Biochemist: The target is a hemerythrin-like domain-containing protein from Rhodospirillales.

Target sequence: MNILWLPSFETGIADIDDDHRELVESVQEIEKNLAAGDIKKCSDLFHQFIEQAAHHFEKEEAFLDSIDFPRLQFHSAVHMRLLEMGKEALKIIETNLDQEAAKKCLEEMIYFLLEDVIKADAEFKSYAQKKGIF

Starting binder: DEEEDEEEEEEFLAFLQEMIERLSAYIKKYKKELKELKKAAKKGENPEKAKAIARLLARIINRAKELLDDLEEMFEDFEKELEEAQ

Structure prediction before any mutation:
């Protein structure tokens, strides 16, 4: 797993883009600790990642509301379910005696959550650009 | 502007389709992990813990399926609305 920041993921909104960079950096730190075999540290970092994502979702939804984005309810529903899935995956990681299974679950959940956050933001970026919203 | 509206609608459909495909792949992967966990539980040194973890993983799978159903319904509804607008 080698997540890389791509400039094409930038929205042009500094506060949201800063959140995206922090989320990517958090995944990179988790990847480092997975490689080191420190699953407990990875679990702690994943808990923090979920909290960061929740805070980011709140900011993003406020911005989408301010521009009357037509699919705000859709994004809010997806965000809520992603957070629920992340919290349940954390419970599996915290209670799993099989370190390799916990590692696989963590890697896939991180990738799934981060990619959905970044790709969802690309969708509203395209909308904002086409409607002349900056 | 009708051309900009059509592009936005096509982009939203493409976004929904991508989410559906990723979620479907995620569900398939976790179903495989659940099968492996159930096998380990039958052979296992800690069968009650393996069963508890299996229940949590099954809950993740069920929530993912609920989201997938929601996304597929939205895709069908939006696609139908576009056809009716023609």
């Amino acid at each position: 797993m080698n997540i890389l920041w791509l400039p094409s993921f930038e929205t042009g909104i500094a506060d949201i883009d800063d959140d995206h960079r922090e989320l990517v950096e958090s995944v990179q730190e988790i990847e480092k600790n997975l490689a080191a075999g420190d699953i407990k540290k990875c679990s702690d970092l994943f808990h923090q990642f979920i909290e960061q994502a929740a805070h980011h979702f709140e900011k993003e939804e406020a911005f989408l509301d301010s521009i009357d984005f037509p699919r705000l309810q859709f994004h809010s529903a997806v965000h809520m379910r992603l957070l629920e899935m992340g919290k349940e995956a954390l419970k599996i990681i915290e209670t799993n005696l099989d370190q390799e299974a916990a590692k696989k679950c963590l890697e896939e959940m991180i990738y799934f959550l981060l990619e959905d956050v970044i790709k969802a933001d690309a969708e509203f970026k395209s909308y904002a650009q086409k409607k002349g919203i900056f | 502007d009708e051309e900009e509206d059509e592009e936005e609608e096509e982009e939203f459909l493409a976004f929904l389709q991508e989410m559906i495909e990723r979620l479907s792949a995620y569900i398939k992967k976790y179903k495989k992990e659940l099968k492996e966990l159930k096998k380990a539980a039958k052979k296992g040194e800690n069968p009650e813990k393996a069963k508890a973890i299996a229940r949590l993983l099954a809950r993740i799978i069920n929530r993912a399926k609920e989201l997938l159903d929601d996304l597929e319904e939205m895709f069908e509804d939006f696609e139908k609305e576009l056809e009716e607008a023609q």

Structural biologist: The structures and binding outcomes here are all computed, not measured.

Biochemist: Round one changes Arg63 to Met in the binder's second helix. Is that predicted to enhance affinity, reduce it or be neutral?

Structural biologist: Enhance it greatly, in the prediction, making this the current lead. Arginine forms salt bridges with target Glu84 and Glu88; methionine packs against both and adds Met85. Nonpolar contact there seems worth more than the charge pairs.

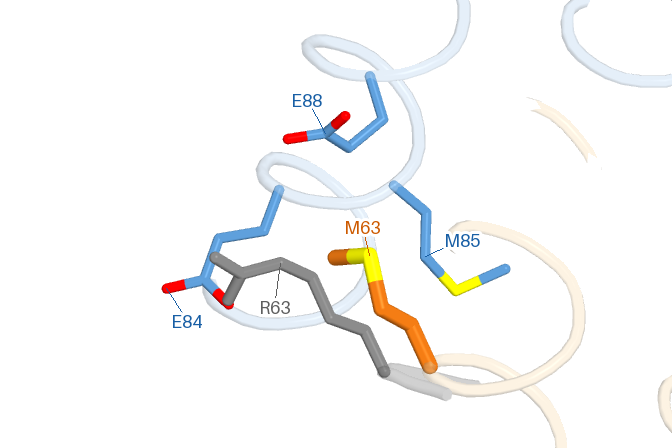
Arg63 to Met beside Glu84, Met85 and Glu88, with the old side chain gray, the new one orange and target residues blue. Dashes in these pictures mark polar contacts in a single prediction; a bond that most other predictions lack is treated as absent in the text.

Biochemist: Would Phe15 to Lys, Leu23 to Trp and Ile53 to Trp improve the binder?

Structural biologist: Probably not; it looks far worse. Phe15, in the first helix, rests against target Phe74, His75, Ala120 and Glu123, whereas lysine hardly reaches the surface. Trp23 gains contacts, while Trp53 gives up target Ile92, Asn96 and Gln99 and picks up Cys105. Losing the phenyl ring may matter, but the edits can't be separated.

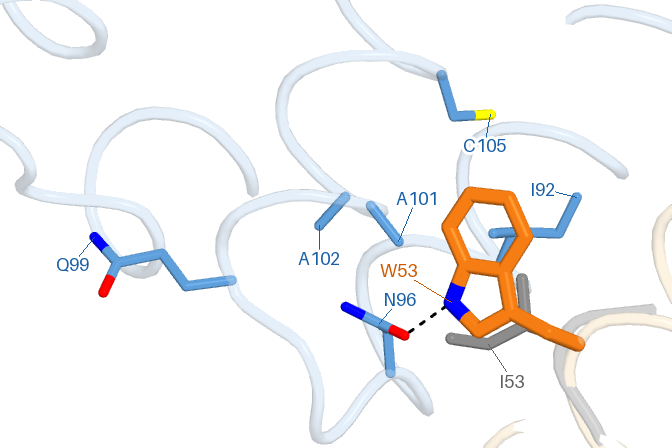
Ile53 to Trp near target Ile92, Asn96, Ala101 and Cys105.

Biochemist: With Glu8 to Asp, Ala25 to Glu and Met63 to Arg, is predicted binding better, worse or the same?

Structural biologist: Far worse, with a shifted pose. Asp8 pairs with target Arg71 but sits near the like-charged Glu123, and position 25 makes no lasting contact either way. Arg63 trades methionine's packing for a bridge to target Glu84, undoing the earlier gain, which is the likeliest cause.

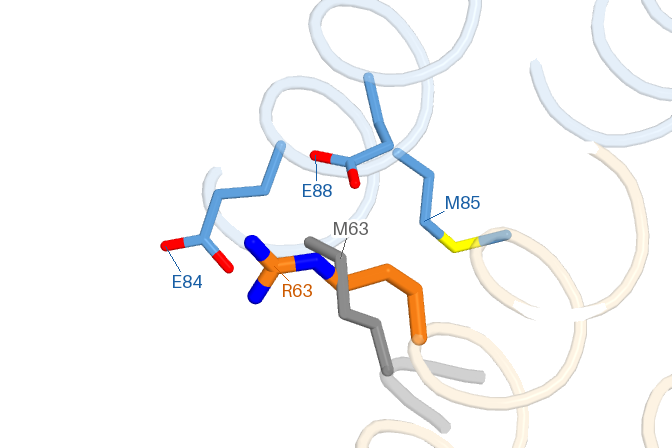
Met63 to Arg beside target Glu84, Met85 and Glu88.

Biochemist: How would you classify Asp70 to Val, in the second helix?

Structural biologist: As strongly affinity-reducing, by prediction. Aspartate forms a salt bridge with target Arg81; valine only leans on it, and the binder shifts. This position appears to need its negative charge.

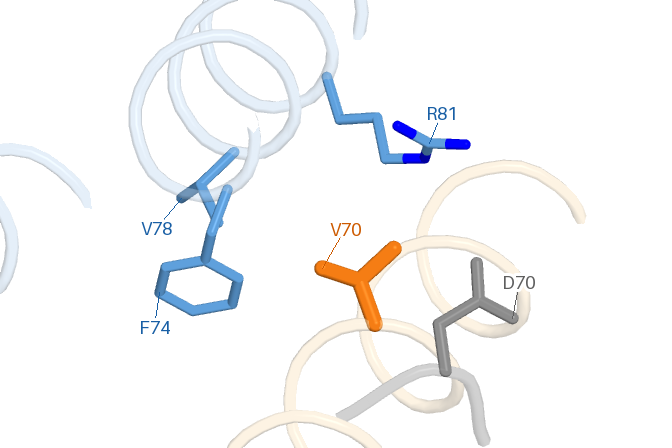
Asp70 to Val near target Phe74, Val78 and Arg81.

Biochemist: Would Glu8 to Asn, Phe15 to Met and Leu67 to Glu help?

Structural biologist: Probably not; it looks far worse. The edits alter Glu8's contact with target Tyr127, remove the Phe15 ring and put a charge where Leu67 packs against target Arg81. No reliable complex emerges, so the new contacts are unknown.

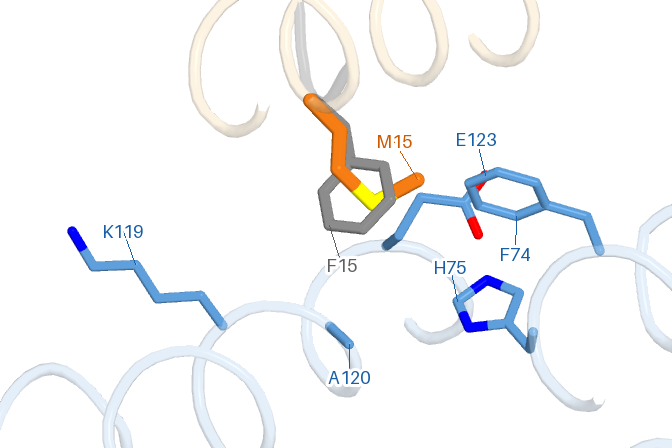
Phe15 to Met, laid onto the earlier pose, near target Phe74, His75 and Glu123.

Biochemist: Is Arg59 to Met better, worse or the same as the current lead?

Structural biologist: Far worse, as modelled. Methionine, in the second helix, touches target Ile92 and avoids the like charge of Lys91, but forfeits a salt bridge to Glu88. Several polar links from the first helix vanish too. In this setting, the new packing apparently can't compensate.

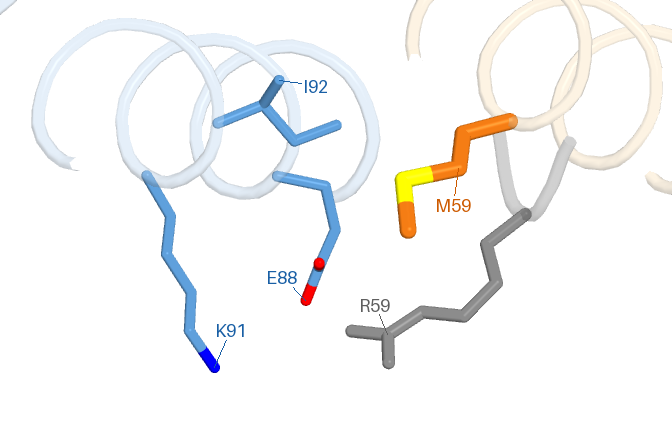
Arg59 to Met near target Glu88, Lys91 and Ile92.

Biochemist: Classify the predicted effect of Tyr26 to Trp, Ile53 to Ser and Ala64 to Phe.

Structural biologist: Strongly affinity-reducing, with the binder docking differently. Trp26 leaves target Phe112 and Glu115 for Glu107 and Ile110, Phe64 leaves target Met85 for Tyr111, and Ser53 loses its hold. Two bulkier residues and one smaller one may spoil the original fit.

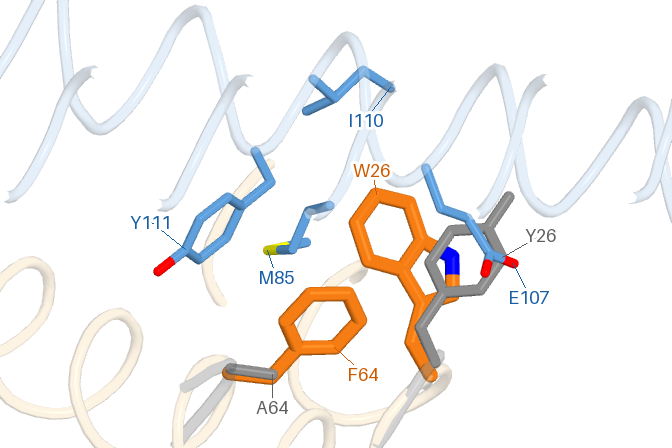
Tyr26 to Trp and Ala64 to Phe, with the old binder laid onto the new pose, near target Met85, Glu107, Ile110 and Tyr111.

Biochemist: Would Tyr26 to Lys, in the first helix, be an improvement?

Structural biologist: Probably not; it looks far worse. Lysine still touches target Phe112 and replaces a hydrogen bond to Glu115 with a salt bridge, but the binder's Glu7, Glu11 and Glu18 lose polar links. I infer that a flexible chain substitutes poorly for tyrosine's flat ring.

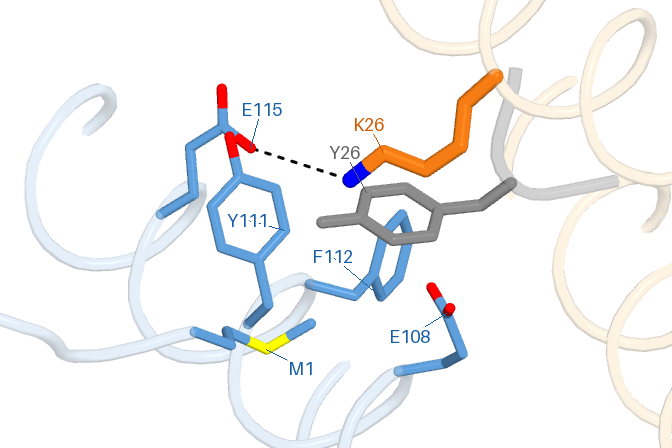
Tyr26 to Lys near target Phe112 and Glu115.

Biochemist: How does predicted binding compare with Tyr30 to Asp, Ile60 to Met and Met63 to Tyr?

Structural biologist: It is worse, and the pose shifts. Met60 reaches target Met109 and Phe112, and Tyr63 hydrogen-bonds to target Asp116. However, Asp30 puts a negative charge beside target Glu108, where tyrosine had packed, and that repulsion may contribute.

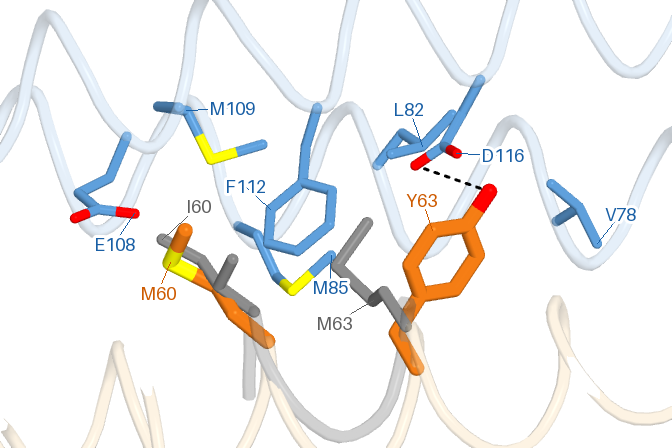
Met63 to Tyr and Ile60 to Met, with the old binder laid onto the new pose, near target Met85, Met109, Phe112 and Asp116.

Biochemist: Where do you class Leu56 to Phe, Arg59 to Met and Ala64 to Leu, all in the second helix?

Structural biologist: As predicted to enhance affinity, so all three enter the current lead. The pose shifts, and Phe56 reaches target Cys105, Glu108 and Met109. Met59 trades its salt bridge for packing on target Glu88, Ala89 and Ile92, while Leu64 adds target Phe112. Met59 alone fared badly, so its value probably depends on its neighbors filling out this largely nonpolar face.

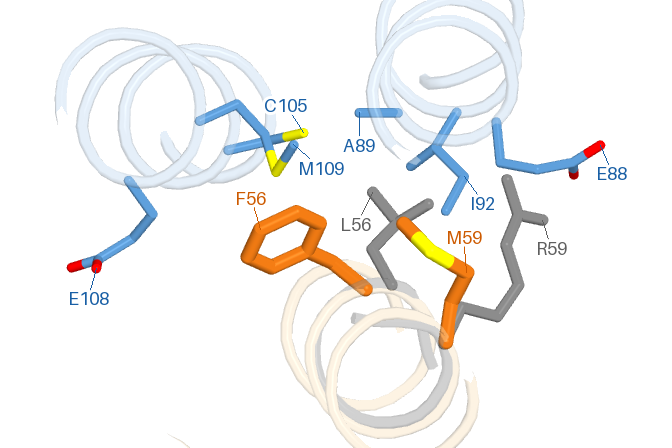
Leu56 to Phe and Arg59 to Met, with the old binder laid onto the new pose, near target Glu88, Ile92, Cys105 and Met109.

Biochemist: Would Phe15 to Met, Arg22 to Gln and Tyr30 to Ala make a better binder?

Structural biologist: Probably not; it looks far worse, with no trustworthy docking. The first helix loses a ring against target Phe74, a charge paired with Asp116 and a hydroxyl bonded to Glu108, all at once.

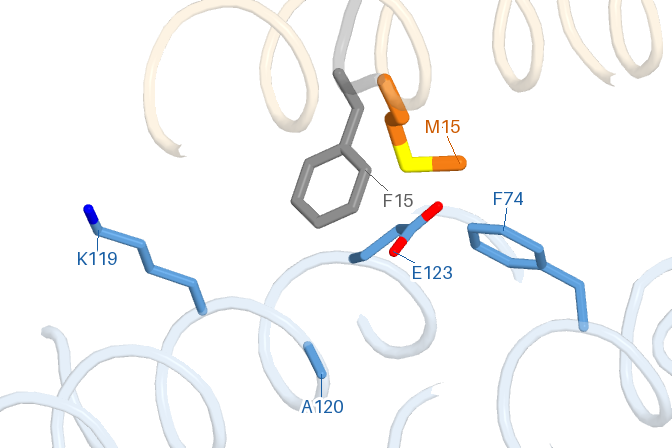
Phe15 to Met near target Phe74, Lys119 and Glu123.

Biochemist: Are Arg22 to Gln, Lys49 to Ala and Met74 to Gly better together, worse or the same?

Structural biologist: Far worse, in the model. Gln22 hydrogen-bonds to target Lys119 but drops the bridge to Asp116, and Ala49 cannot pair with target Glu100. Gly74 abandons target Phe74 and may also loosen the binder's second helix. Any of these could contribute.

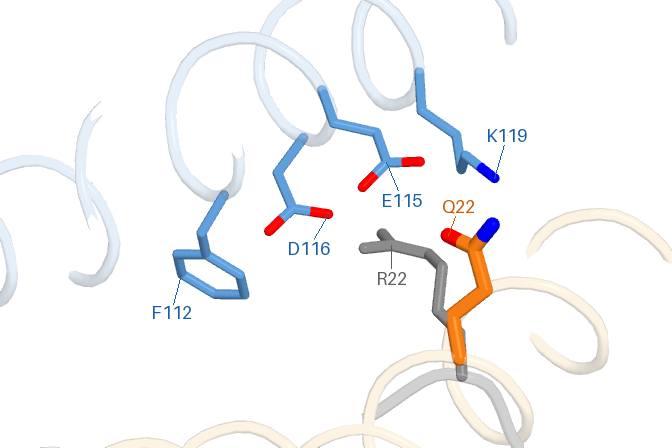
Arg22 to Gln near target Glu115, Asp116 and Lys119.

Biochemist: What class is predicted for Glu11 to Tyr, Phe12 to Gln and Met59 to Tyr?

Structural biologist: Strongly affinity-reducing. The edits remove the charge facing target Lys130 and the ring against Arg71, Phe74 and Glu123, and add bulk near Ile92. The placement is too uncertain to say which matters.

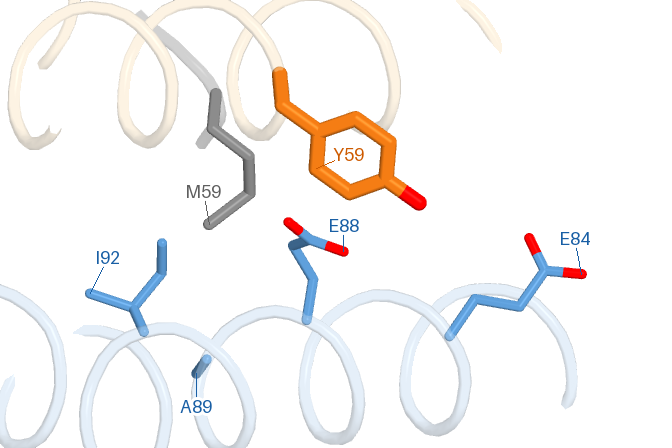
Met59 to Tyr near target Glu88, Ala89 and Ile92.

Biochemist: Would Leu37 to Tyr help, farther along the first helix?

Structural biologist: Probably not; it looks unchanged, so the current lead stays. Leucine has no persistent target contact and tyrosine only grazes target Lys104, suggesting a peripheral position.

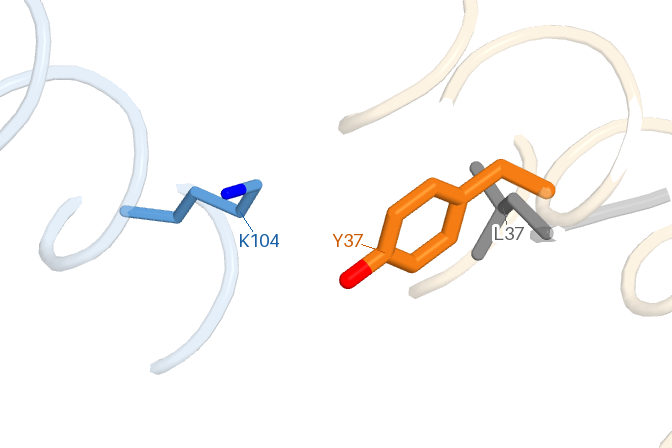
Leu37 to Tyr near target Lys104.

Biochemist: Is Ile60 to Phe better, worse or the same?

Structural biologist: About the same, by prediction, and it isn't kept. Phenylalanine retains target Met109 and adds Met85 and Phe112, while binder Met19 loses target Val78. The ring fits without a clear benefit.

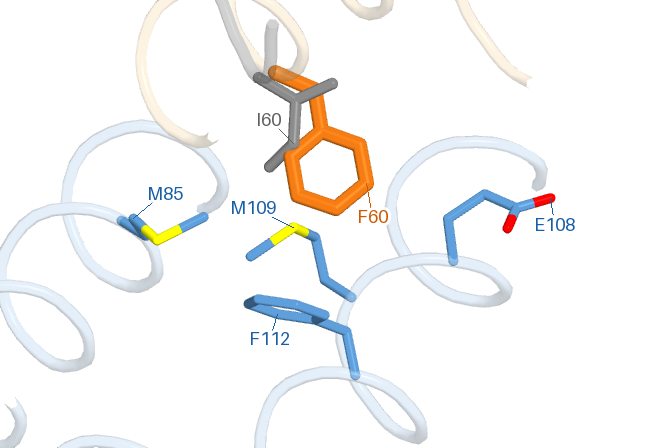
Ile60 to Phe near target Met85, Met109 and Phe112.

Biochemist: Classify Glu8 to Asp, Ile60 to Phe and Glu66 to Lys together.

Structural biologist: Predicted to enhance affinity; this becomes the current lead. Asp8 keeps the bridge to target Arg71 but releases Tyr127, and Phe60 adds target Phe112. Lys66 swaps a bridge to target Arg81 for packing and removes a like charge near Glu84. Phe60 alone was neutral, so the other edits or the combination probably matter, though the contacts don't settle how.

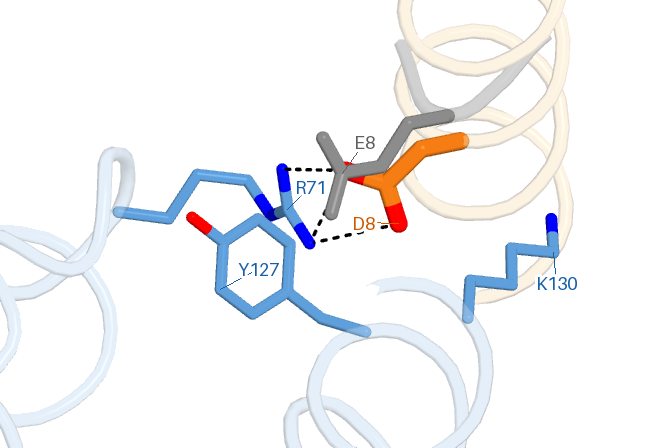
Glu8 to Asp near target Arg71, Tyr127 and Lys130.

Biochemist: Would Glu4 to Asp, Phe12 to Gln and Ala52 to Asn improve on that?

Structural biologist: Probably not; it looks far worse. Positions 4 and 52 scarcely engage the target to begin with. Gln12 hydrogen-bonds to the backbone of target Pro70 but leaves Phe74 and Glu123, and nearby salt bridges disappear. The missing ring is my main suspect.

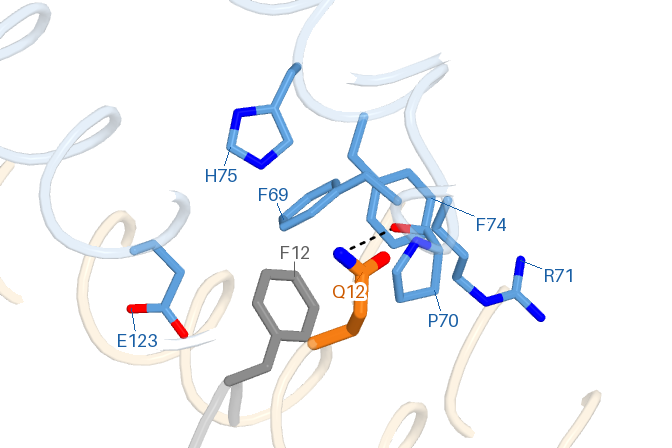
Phe12 to Gln near target Pro70, Arg71, Phe74 and Glu123.

Biochemist: With Asp8 to Gln, Leu23 to Trp and Phe60 to Trp, is predicted binding better, worse or the same?

Structural biologist: Far worse. Gln8 loses the bridge to target Arg71, and binder Arg22 loses target Glu115. Both tryptophans gain contacts while sharing target Phe112, so crowding is possible, but the lost charge pairs could equally be responsible.

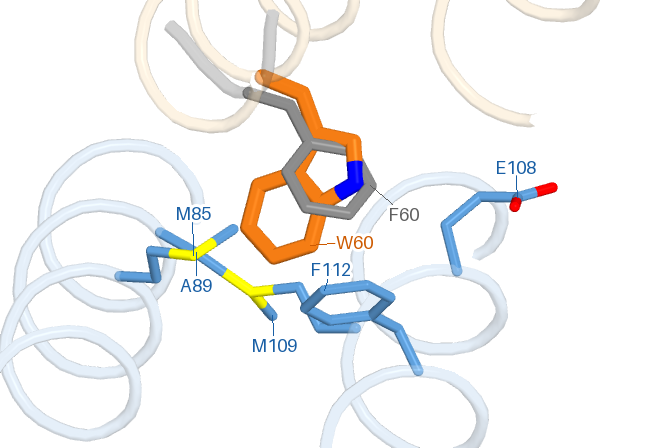
Phe60 to Trp near target Met85, Ala89, Met109 and Phe112.

Biochemist: Which design is best overall?

Structural biologist: The current lead, with a confidently modelled interface and far better predicted binding than the start. It carries Glu8 to Asp, Leu56 to Phe, Arg59 to Met, Ile60 to Phe, Arg63 to Met, Ala64 to Leu and Glu66 to Lys.

Final binder: DEEEDEEDEEEFLAFLQEMIERLSAYIKKYKKELKELKKAAKKGENPEKAKAIARFLAMFINMLKKLLDDLEEMFEDFEKELEEAQ

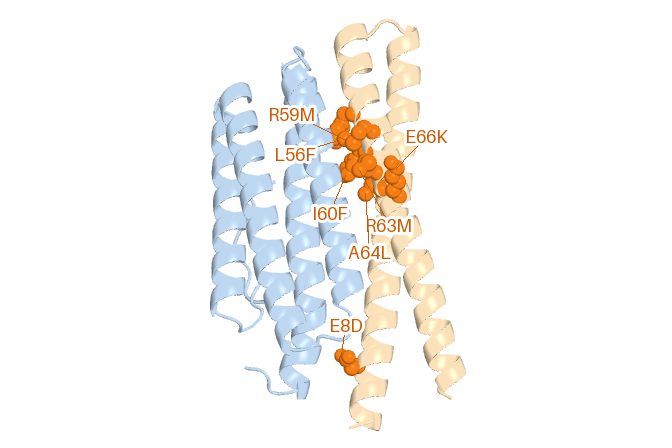
The final complex, with the target pale blue, the binder pale orange and side chains that differ from the start as orange spheres.

Biochemist: What does this target want from a binder?

Structural biologist: The predictions favor a nonpolar second-helix face: Met63 against target Met85, with Phe56, Met59, Phe60 and Leu64 collectively covering target Ile92, Met109 and Phe112. On the first helix, they favor aromatic rings at 12 and 15 against target Phe74, and Tyr26 against target Phe112.

Around that packing, they favor complementary charges: binder Asp70 with target Arg81, acids at 8 and 11 with target Arg71 and Lys130, and binder Arg22 with target Glu115 and Asp116. Single edits support Met63, Tyr26 and Asp70; the other preferences rest on grouped edits and contacts.

They disfavor stripping those rings or charges, placing an acid beside target Glu108, and introducing Met59 without its neighboring edits. Bulk alone is no guide, since every variant that adds tryptophan is predicted to bind far worse.